# Fitting a minibinder to a putative Fis-like DNA-binding protein

How can a small protein cover a helical surface that mixes greasy side chains with polar and charged ones? Burying hydrocarbon is generally favorable, but polar groups that give up their water need new partners. This site, on a putative Fis-like DNA-binding protein from Nitrospinota, poses that problem to a 71-residue minibinder that meets it with two helices. All structures and effects on binding described here come from a prediction model, not from laboratory measurement.

Target sequence: MSKTQKQVTTFLEKWLDKSIRQYVGEMDEKNNGHLHQLIMGGIEKPLVEIVLKETGGNQTQAANILGINRNTLRKKIAEYKIKCNNQT

Starting binder: SRREHILRAGAQTFDFFDRNAEFLEDRLADAEANAGEPGAATKIKGIKIMLRQVRQWKAEFADFVVELLNQ

Here is the predicted structure of the unmutated complex.
Amino acid sequence: MSKTQKQVTTFLEKWLDKSIRQYVGEMDEKNNGHLHQLIMGGIEKPLVEIVLKETGGNQTQAANILGINRNTLRKKIAEYKIKCNNQT
Amino acid sequence: SRREHILRAGAQTFDFFDRNAEFLEDRLADAEANAGEPGAATKIKGIKIMLRQVRQWKAEFADFVVELLNQ
Repeated sequence: MSKTQKQVTTFLEKWLDKSIRQYVGEMDEKNNGHLHQLIMGGIEKPLVEIVLKETGGNQTQAANILGINRNTLRKKIAEYKIKCNNQT
Repeated sequence: SRREHILRAGAQTFDFFDRNAEFLEDRLADAEANAGEPGAATKIKGIKIMLRQVRQWKAEFADFVVELLNQ
């Protein structure tokens, strides 16, 4: 990993840490919000989109890269309404 | 080159922040359209916290990139 990539990665780790701490600090008095969905959805949707684009829409290859089974990937594609199987 | 690496990594990170903000803005619009539903206020509050963080850190990242280019 280049020095530049390390610096950007460190910045992103700080962003995630501070954002989660802010959320928990402001929300922990009353009830659990949907933190998991907000964090995972905000990261996971573009992650799945990027990997599918890089594999040319090959869901089997994308699932292998993502480290999840193909059925799980299919459900996430539907949940996030990602267009990869039928362009149009 | 070091400049090209910084600009490329910067552009990718700005794209990440923009896509994350876009996701959260879509979630906020949906939650506000359903403001009468039980738990809507809590959902809206959480989304606004995260959206504020993404926007703040995107702005701070812009300054960070300038700092990297000047090193």

Each design mutates the current lead, the best binder so far, beginning with the starting sequence. Mutations always refer to binder residues.

## 1. Arg19→Glu

What does reversing a charge in helix 1 do? Arg19→Glu is predicted to impair binding severely. The arginine rests against target Pro46 and forms a salt bridge with target Glu49, whereas the mutant cannot be placed confidently. Repulsion between the two glutamates is a likely cause.

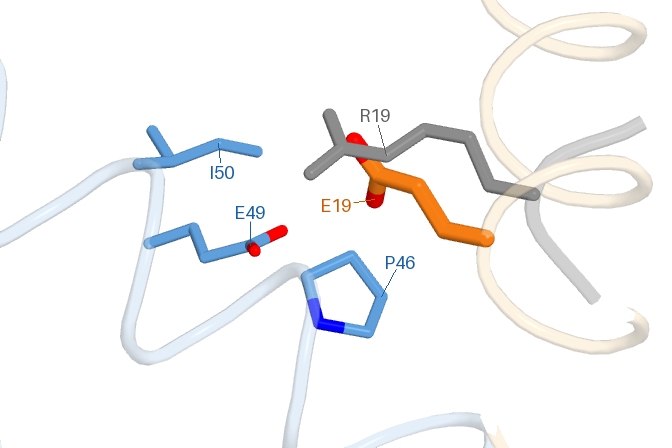
Arg19→Glu, with the old side chain gray, the new one orange, and target Pro46, Glu49 and Ile50 blue. In every panel, a dashed line is a polar contact in that particular model; the text follows the consensus of the predictions, so the two can differ.

## 2. Gln53→Tyr

How does an aromatic ring fare at this helix 2 position? With Gln53→Tyr, predicted affinity is lower. The glutamine lies against target Ser19 and Gln22. No reliable arrangement emerges for tyrosine, whose rigid ring may fit this polar patch less readily than a flexible amide.

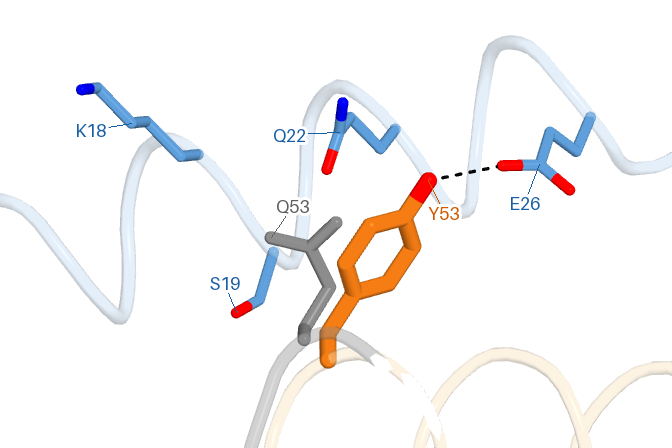
Gln53→Tyr beside target Lys18, Ser19, Gln22 and Glu26.

## 3. Ile49→Ser

What if a branched hydrocarbon in helix 2 becomes a small alcohol? Ile49→Ser is predicted to destabilize the complex greatly. Isoleucine nestles among target Gln22, Tyr23, Glu26 and Met27, a reminder that polar residues also offer carbon surface. The mutant's placement is uncertain, but serine probably covers too little of that surface.

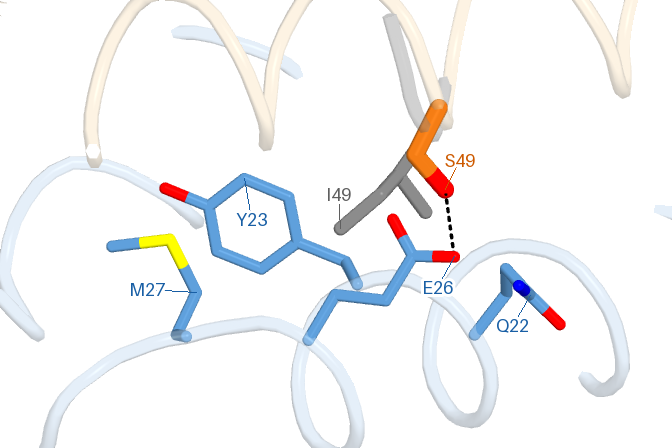
Ile49→Ser among target Gln22, Tyr23, Glu26 and Met27.

## 4. Ile49→Val + Gln71→Val

What follows from placing valine at both positions? The design is predicted to bind far worse and has no dependable docking geometry. Valine removes a carbon from binder Ile49, possibly loosening its fit around target Tyr23, while the binder's terminal Gln71 only grazes target Gln7. Neither mutation's share is isolated.

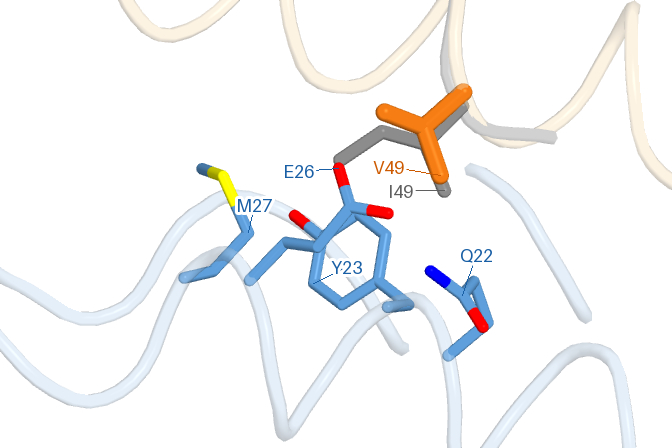
Ile49→Val laid onto the current lead's pose, near target Gln22, Tyr23, Glu26 and Met27.

## 5. Glu60→Asp

Does length matter when the charge stays the same? Glu60→Asp is inferior by the score. The glutamate, in helix 2, scarcely reaches target Phe11, and the mutant's position is unresolved, so contacts do not explain the result. Aspartate's weaker tendency to form helices may contribute.

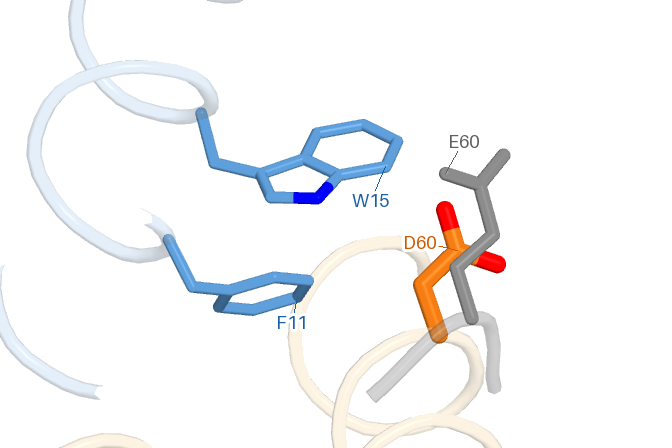
Glu60→Asp near target Phe11 and Trp15.

## 6. Phe17→Ile

What happens when one hydrophobic shape replaces another in helix 1? Phe17→Ile is predicted to impair binding. The ring sits against target Phe11, Leu12 and Trp15, and without it the complex is modelled with little confidence. The shorter, branched isoleucine probably cannot span this aromatic patch.

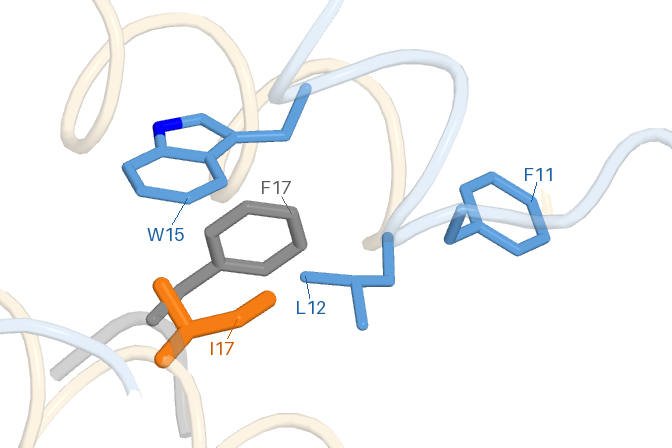
Phe17→Ile facing target Phe11, Leu12 and Trp15.

## 7. Thr13→Met

How does a longer, greasier residue perform one turn earlier? Predicted affinity is lower with Thr13→Met. Threonine already touches target Val8 and Leu12, so methionine may need more room than this spot offers. No trustworthy model of the mutant is available to confirm crowding.

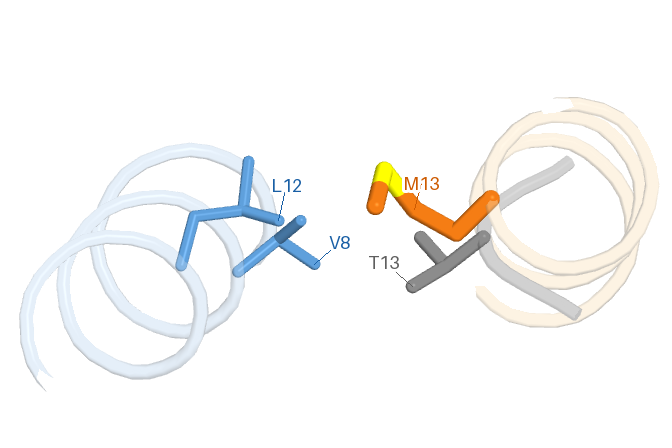
Thr13→Met next to target Val8 and Leu12.

## 8. Asn20→Leu

What comes of exchanging an amide for a similarly sized hydrocarbon? Asn20→Leu is predicted to destabilize the complex. From helix 1, asparagine lies on target Gly42 and hydrogen bonds to its backbone. Leucine's contacts are undetermined, but its side chain cannot make that bond, which plausibly accounts for the loss.

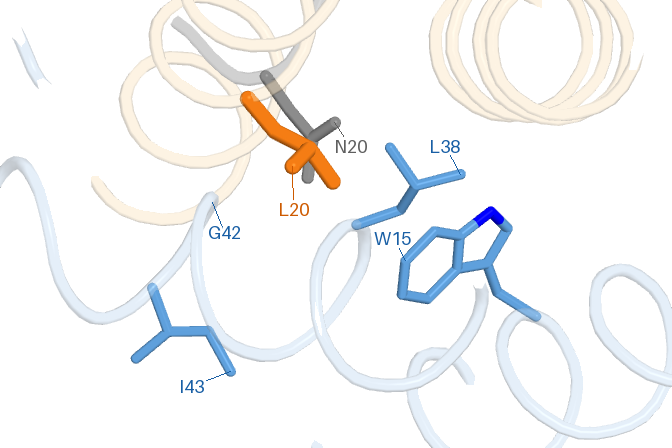
Asn20→Leu with target Trp15, Leu38, Gly42 and Ile43.

## 9. Ile49→Val + Glu60→Gln

How do two conservative mutations in helix 2 combine? The pair is predicted to bind worse, with no clear placement. One trims the side chain facing target Tyr23 and Met27, and the other neutralizes a residue that skims target Phe11. Designs 4 and 9 both cast suspicion on Ile49→Val, though neither tests it alone.

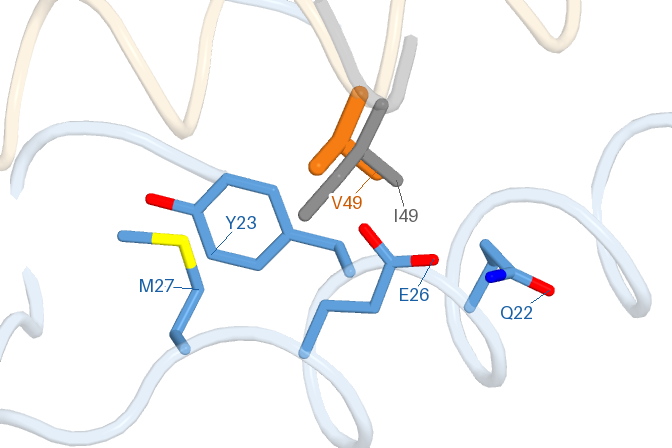
Ile49→Val against target Gln22, Tyr23, Glu26 and Met27.

## 10. Met50→Asp + Phe64→Leu

What if helix 2 gains an acid and gives up a ring? This design is far inferior by the score, and its geometry is doubtful. Binder Met50 contacts target Tyr23, Leu38 and Ile39, while binder Phe64 meets target Gln7 and Phe11. Burying aspartate among hydrophobic groups is probably costly, but losing the ring could matter too.

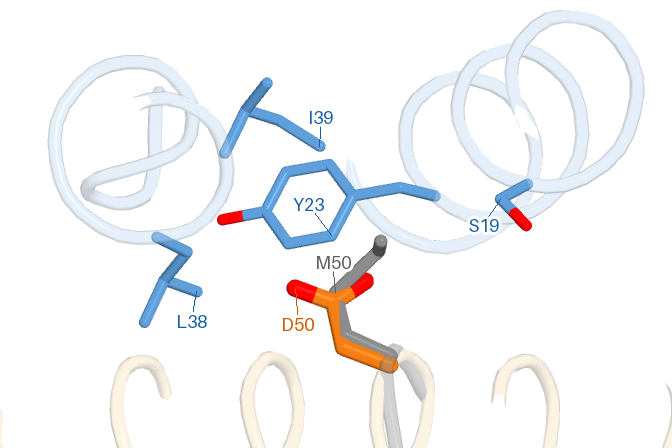
Met50→Asp superimposed on the current lead's pose, with target Ser19, Tyr23, Leu38 and Ile39.

## 11. Phe64→Trp

What does enlarging that ring accomplish? Phe64→Trp is predicted to impair binding. Phenylalanine fits against target Gln7 and Phe11, while the tryptophan variant settles into no convincing arrangement. Its broader ring system may be awkward to accommodate here.

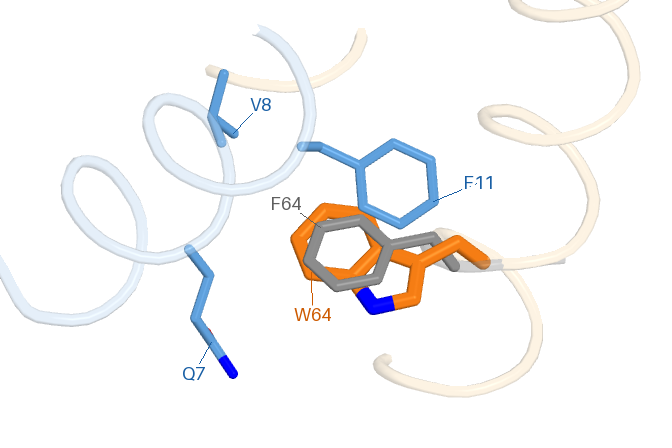
Phe64→Trp alongside target Gln7, Val8 and Phe11.

## 12. Lys43→Arg

Does the kind of positive group matter at this helix 2 position? Lys43→Arg leaves predicted affinity about the same. Both side chains lean on target His34, suggesting that they do the same job, and an added contact between binder Phe64 and target Val8 brings no clear benefit. The starting binder remains the current lead.

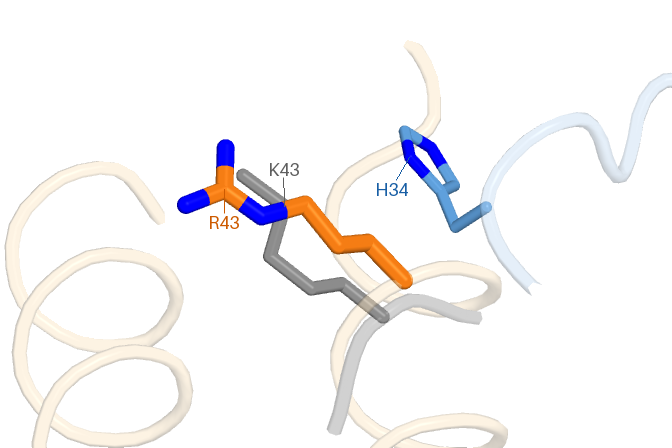
Lys43→Arg beside target His34.

## 13. Phe23→Met

How does a flexible chain compare with a ring in helix 1? Phe23→Met is predicted to destabilize the complex sharply. Phenylalanine covers target Gly41, Gly42 and Lys45, where the glycines leave the helix backbone exposed. Methionine cannot be located reliably, and it presumably matches that shallow surface less well than a flat ring.

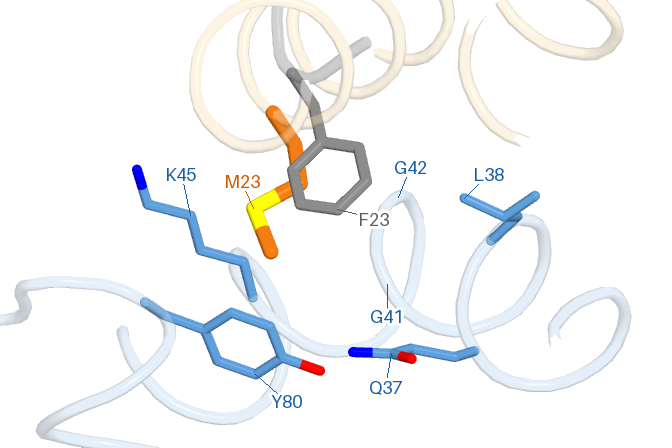
Phe23→Met near target Leu38, Gly41, Gly42, Lys45 and Tyr80.

## 14. Arg19→Ser

What happens when this long, charged residue becomes small and neutral? Arg19→Ser is predicted to improve binding greatly, and the design becomes the current lead. Serine keeps the contact with target Pro46 and replaces the salt bridge to target Glu49 with a hydrogen bond. It may engage the acid at less cost in crowding and lost flexibility. Together with design 1, this suggests that positive charge is dispensable here, while negative charge is unwelcome.

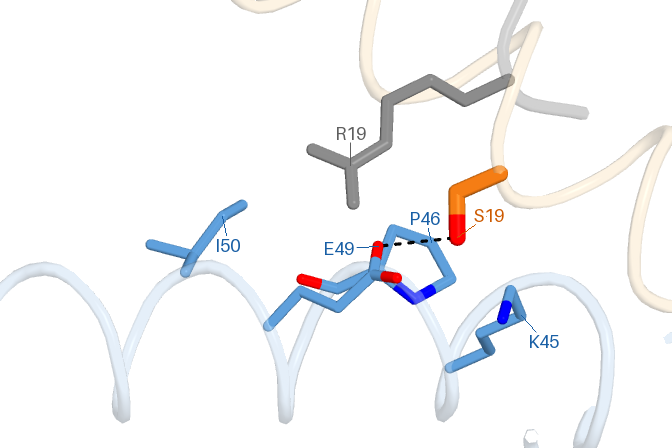
Arg19→Ser with target Lys45, Pro46, Glu49 and Ile50.

## 15. Gly46→Phe

What does adding a large side chain to helix 2 do? With Gly46→Phe, predicted affinity is far lower. Glycine lightly brushes target Tyr23, Met27 and Leu38, and the mutant yields no credible docking. Those sparse contacts may mark a close approach between helices that leaves no room for a ring.

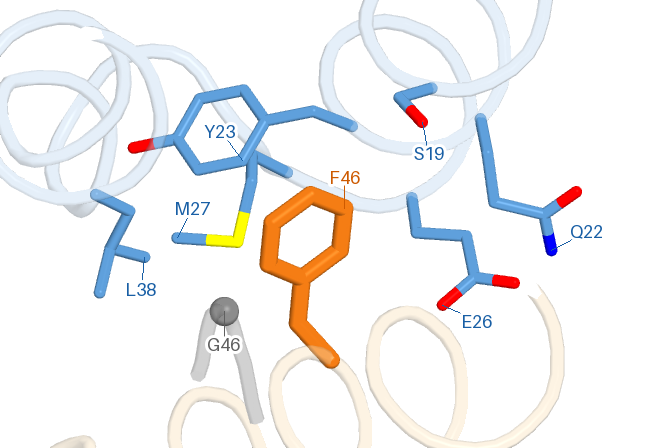
Gly46→Phe amid target Tyr23, Met27, Leu38 and their neighbors.

## 16. Phe61→Trp

How does a larger aromatic fare further along helix 2? Phe61→Trp is roughly equal by the score and is not carried forward. In the current lead, phenylalanine touches target Phe11. Tryptophan also reaches target Val8, and binder Phe23 picks up target Lys45, so added contacts need not raise predicted affinity.

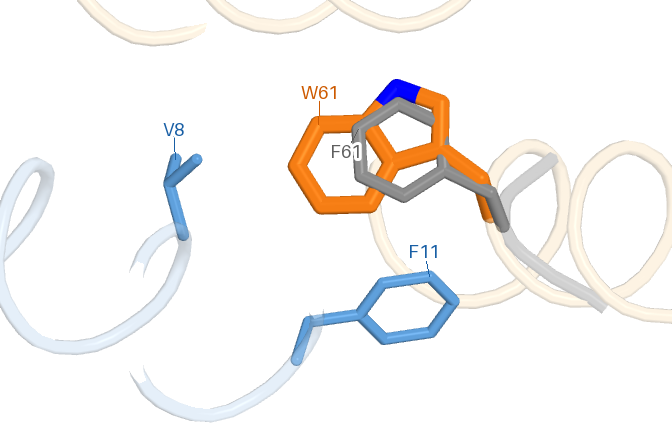
Phe61→Trp next to target Val8 and Phe11.

## 17. Phe17→Leu + Ile49→Trp

What if helix 1 loses a ring while helix 2 gains one? The combination is predicted to bind much worse, and its interface is undefined. Leucine may cover less of target Phe11, Leu12 and Trp15, while tryptophan may overfill the space by target Tyr23 and Met27. Either or both could be responsible.

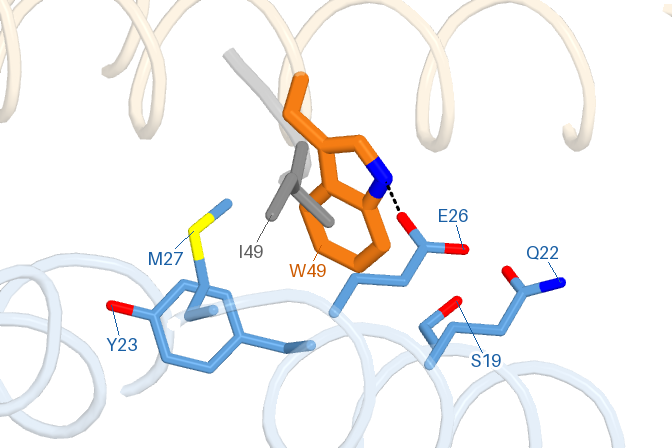
Ile49→Trp among target Ser19, Gln22, Tyr23, Glu26 and Met27.

## 18. Ile6→Thr + Lys43→Leu

What results from adding a hydroxyl to helix 1 and removing a charge from helix 2? The pair is predicted to stabilize the complex, and both mutations join Arg19→Ser in the current lead. Where isoleucine hardly meets target Thr4, threonine hydrogen bonds to it. Leucine preserves lysine's contact with target His34, although binder Leu24 loses touch with target Leu38. The gain could reflect the new bond, easier burial of an uncharged side chain, or both.

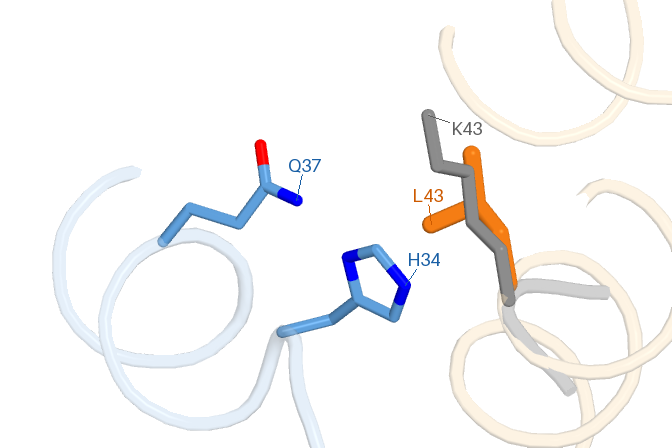
Lys43→Leu beside target His34 and Gln37.

## 19. Ala9→Leu

What is the effect of extending a methyl group in helix 1? Ala9→Leu is superior by the score and is kept. Alanine makes only glancing contact with target Thr4 and Val8, whereas leucine settles against both and against target Gln5. Binder Thr6 also now packs against target Thr4. The longer chain appears to fill unused space.

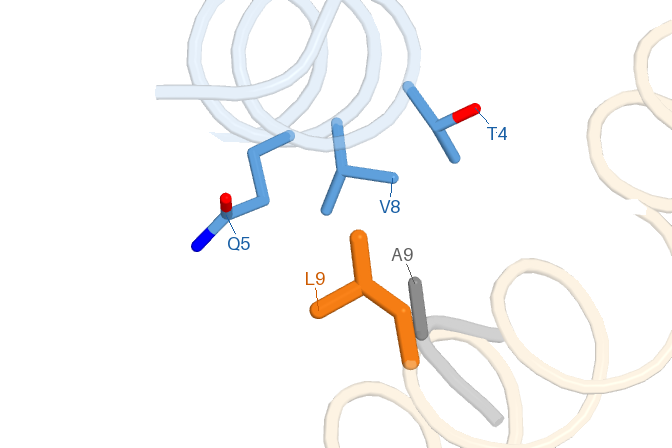
Ala9→Leu facing target Thr4, Gln5 and Val8.

## What this target wants from a binder

The best design overall is design 19, carrying Ile6→Thr + Ala9→Leu + Arg19→Ser + Lys43→Leu. It is predicted to bind far better than the starting binder.

Final binder: SRREHTLRLGAQTFDFFDSNAEFLEDRLADAEANAGEPGAATLIKGIKIMLRQVRQWKAEFADFVVELLNQ

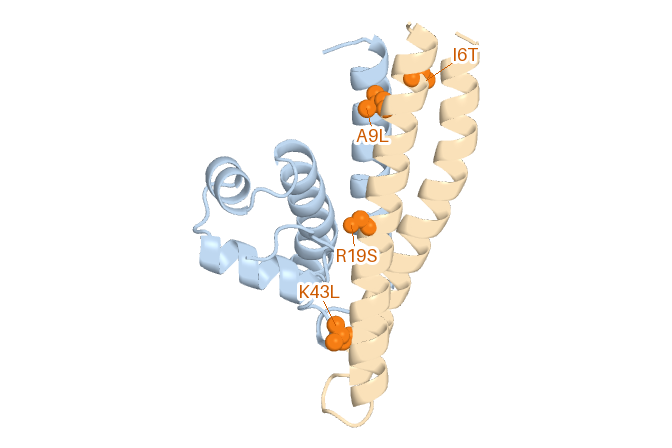
The whole final complex, with the target pale blue, the binder pale orange, and side chains that differ from the start as orange spheres.

The predictions favor a closely fitted hydrophobic core. Binder Phe16, Phe17, Trp57, Phe61 and Phe64 together cover target Val8, Phe11, Leu12 and Trp15, with tryptophan also tolerated at binder position 61. Binder Ile49 and Met50 supply nonpolar bulk around target Tyr23, and binder Phe23 lays a ring over the target's glycine pair. Leucine at binder position 9 extends the packing toward the target's N-terminus.

Among polar contacts, the predictions favor compact hydrogen bonding groups: binder Ser19 for target Glu49, and binder Asn20 for the backbone of target Gly42. Binder Arg52, never varied, retains a salt bridge to target Glu26. Binder Thr6 and Leu43 are supported only as a pair.

On the binder, the predictions argue against an acid at position 19, and probably at 50, as well as the bulkier replacements tried at Thr13, Gly46, Gln53 and Phe64. They also favor keeping the rings of binder Phe17 and Phe23, the nonpolar volume of Ile49, and glutamate over aspartate at position 60.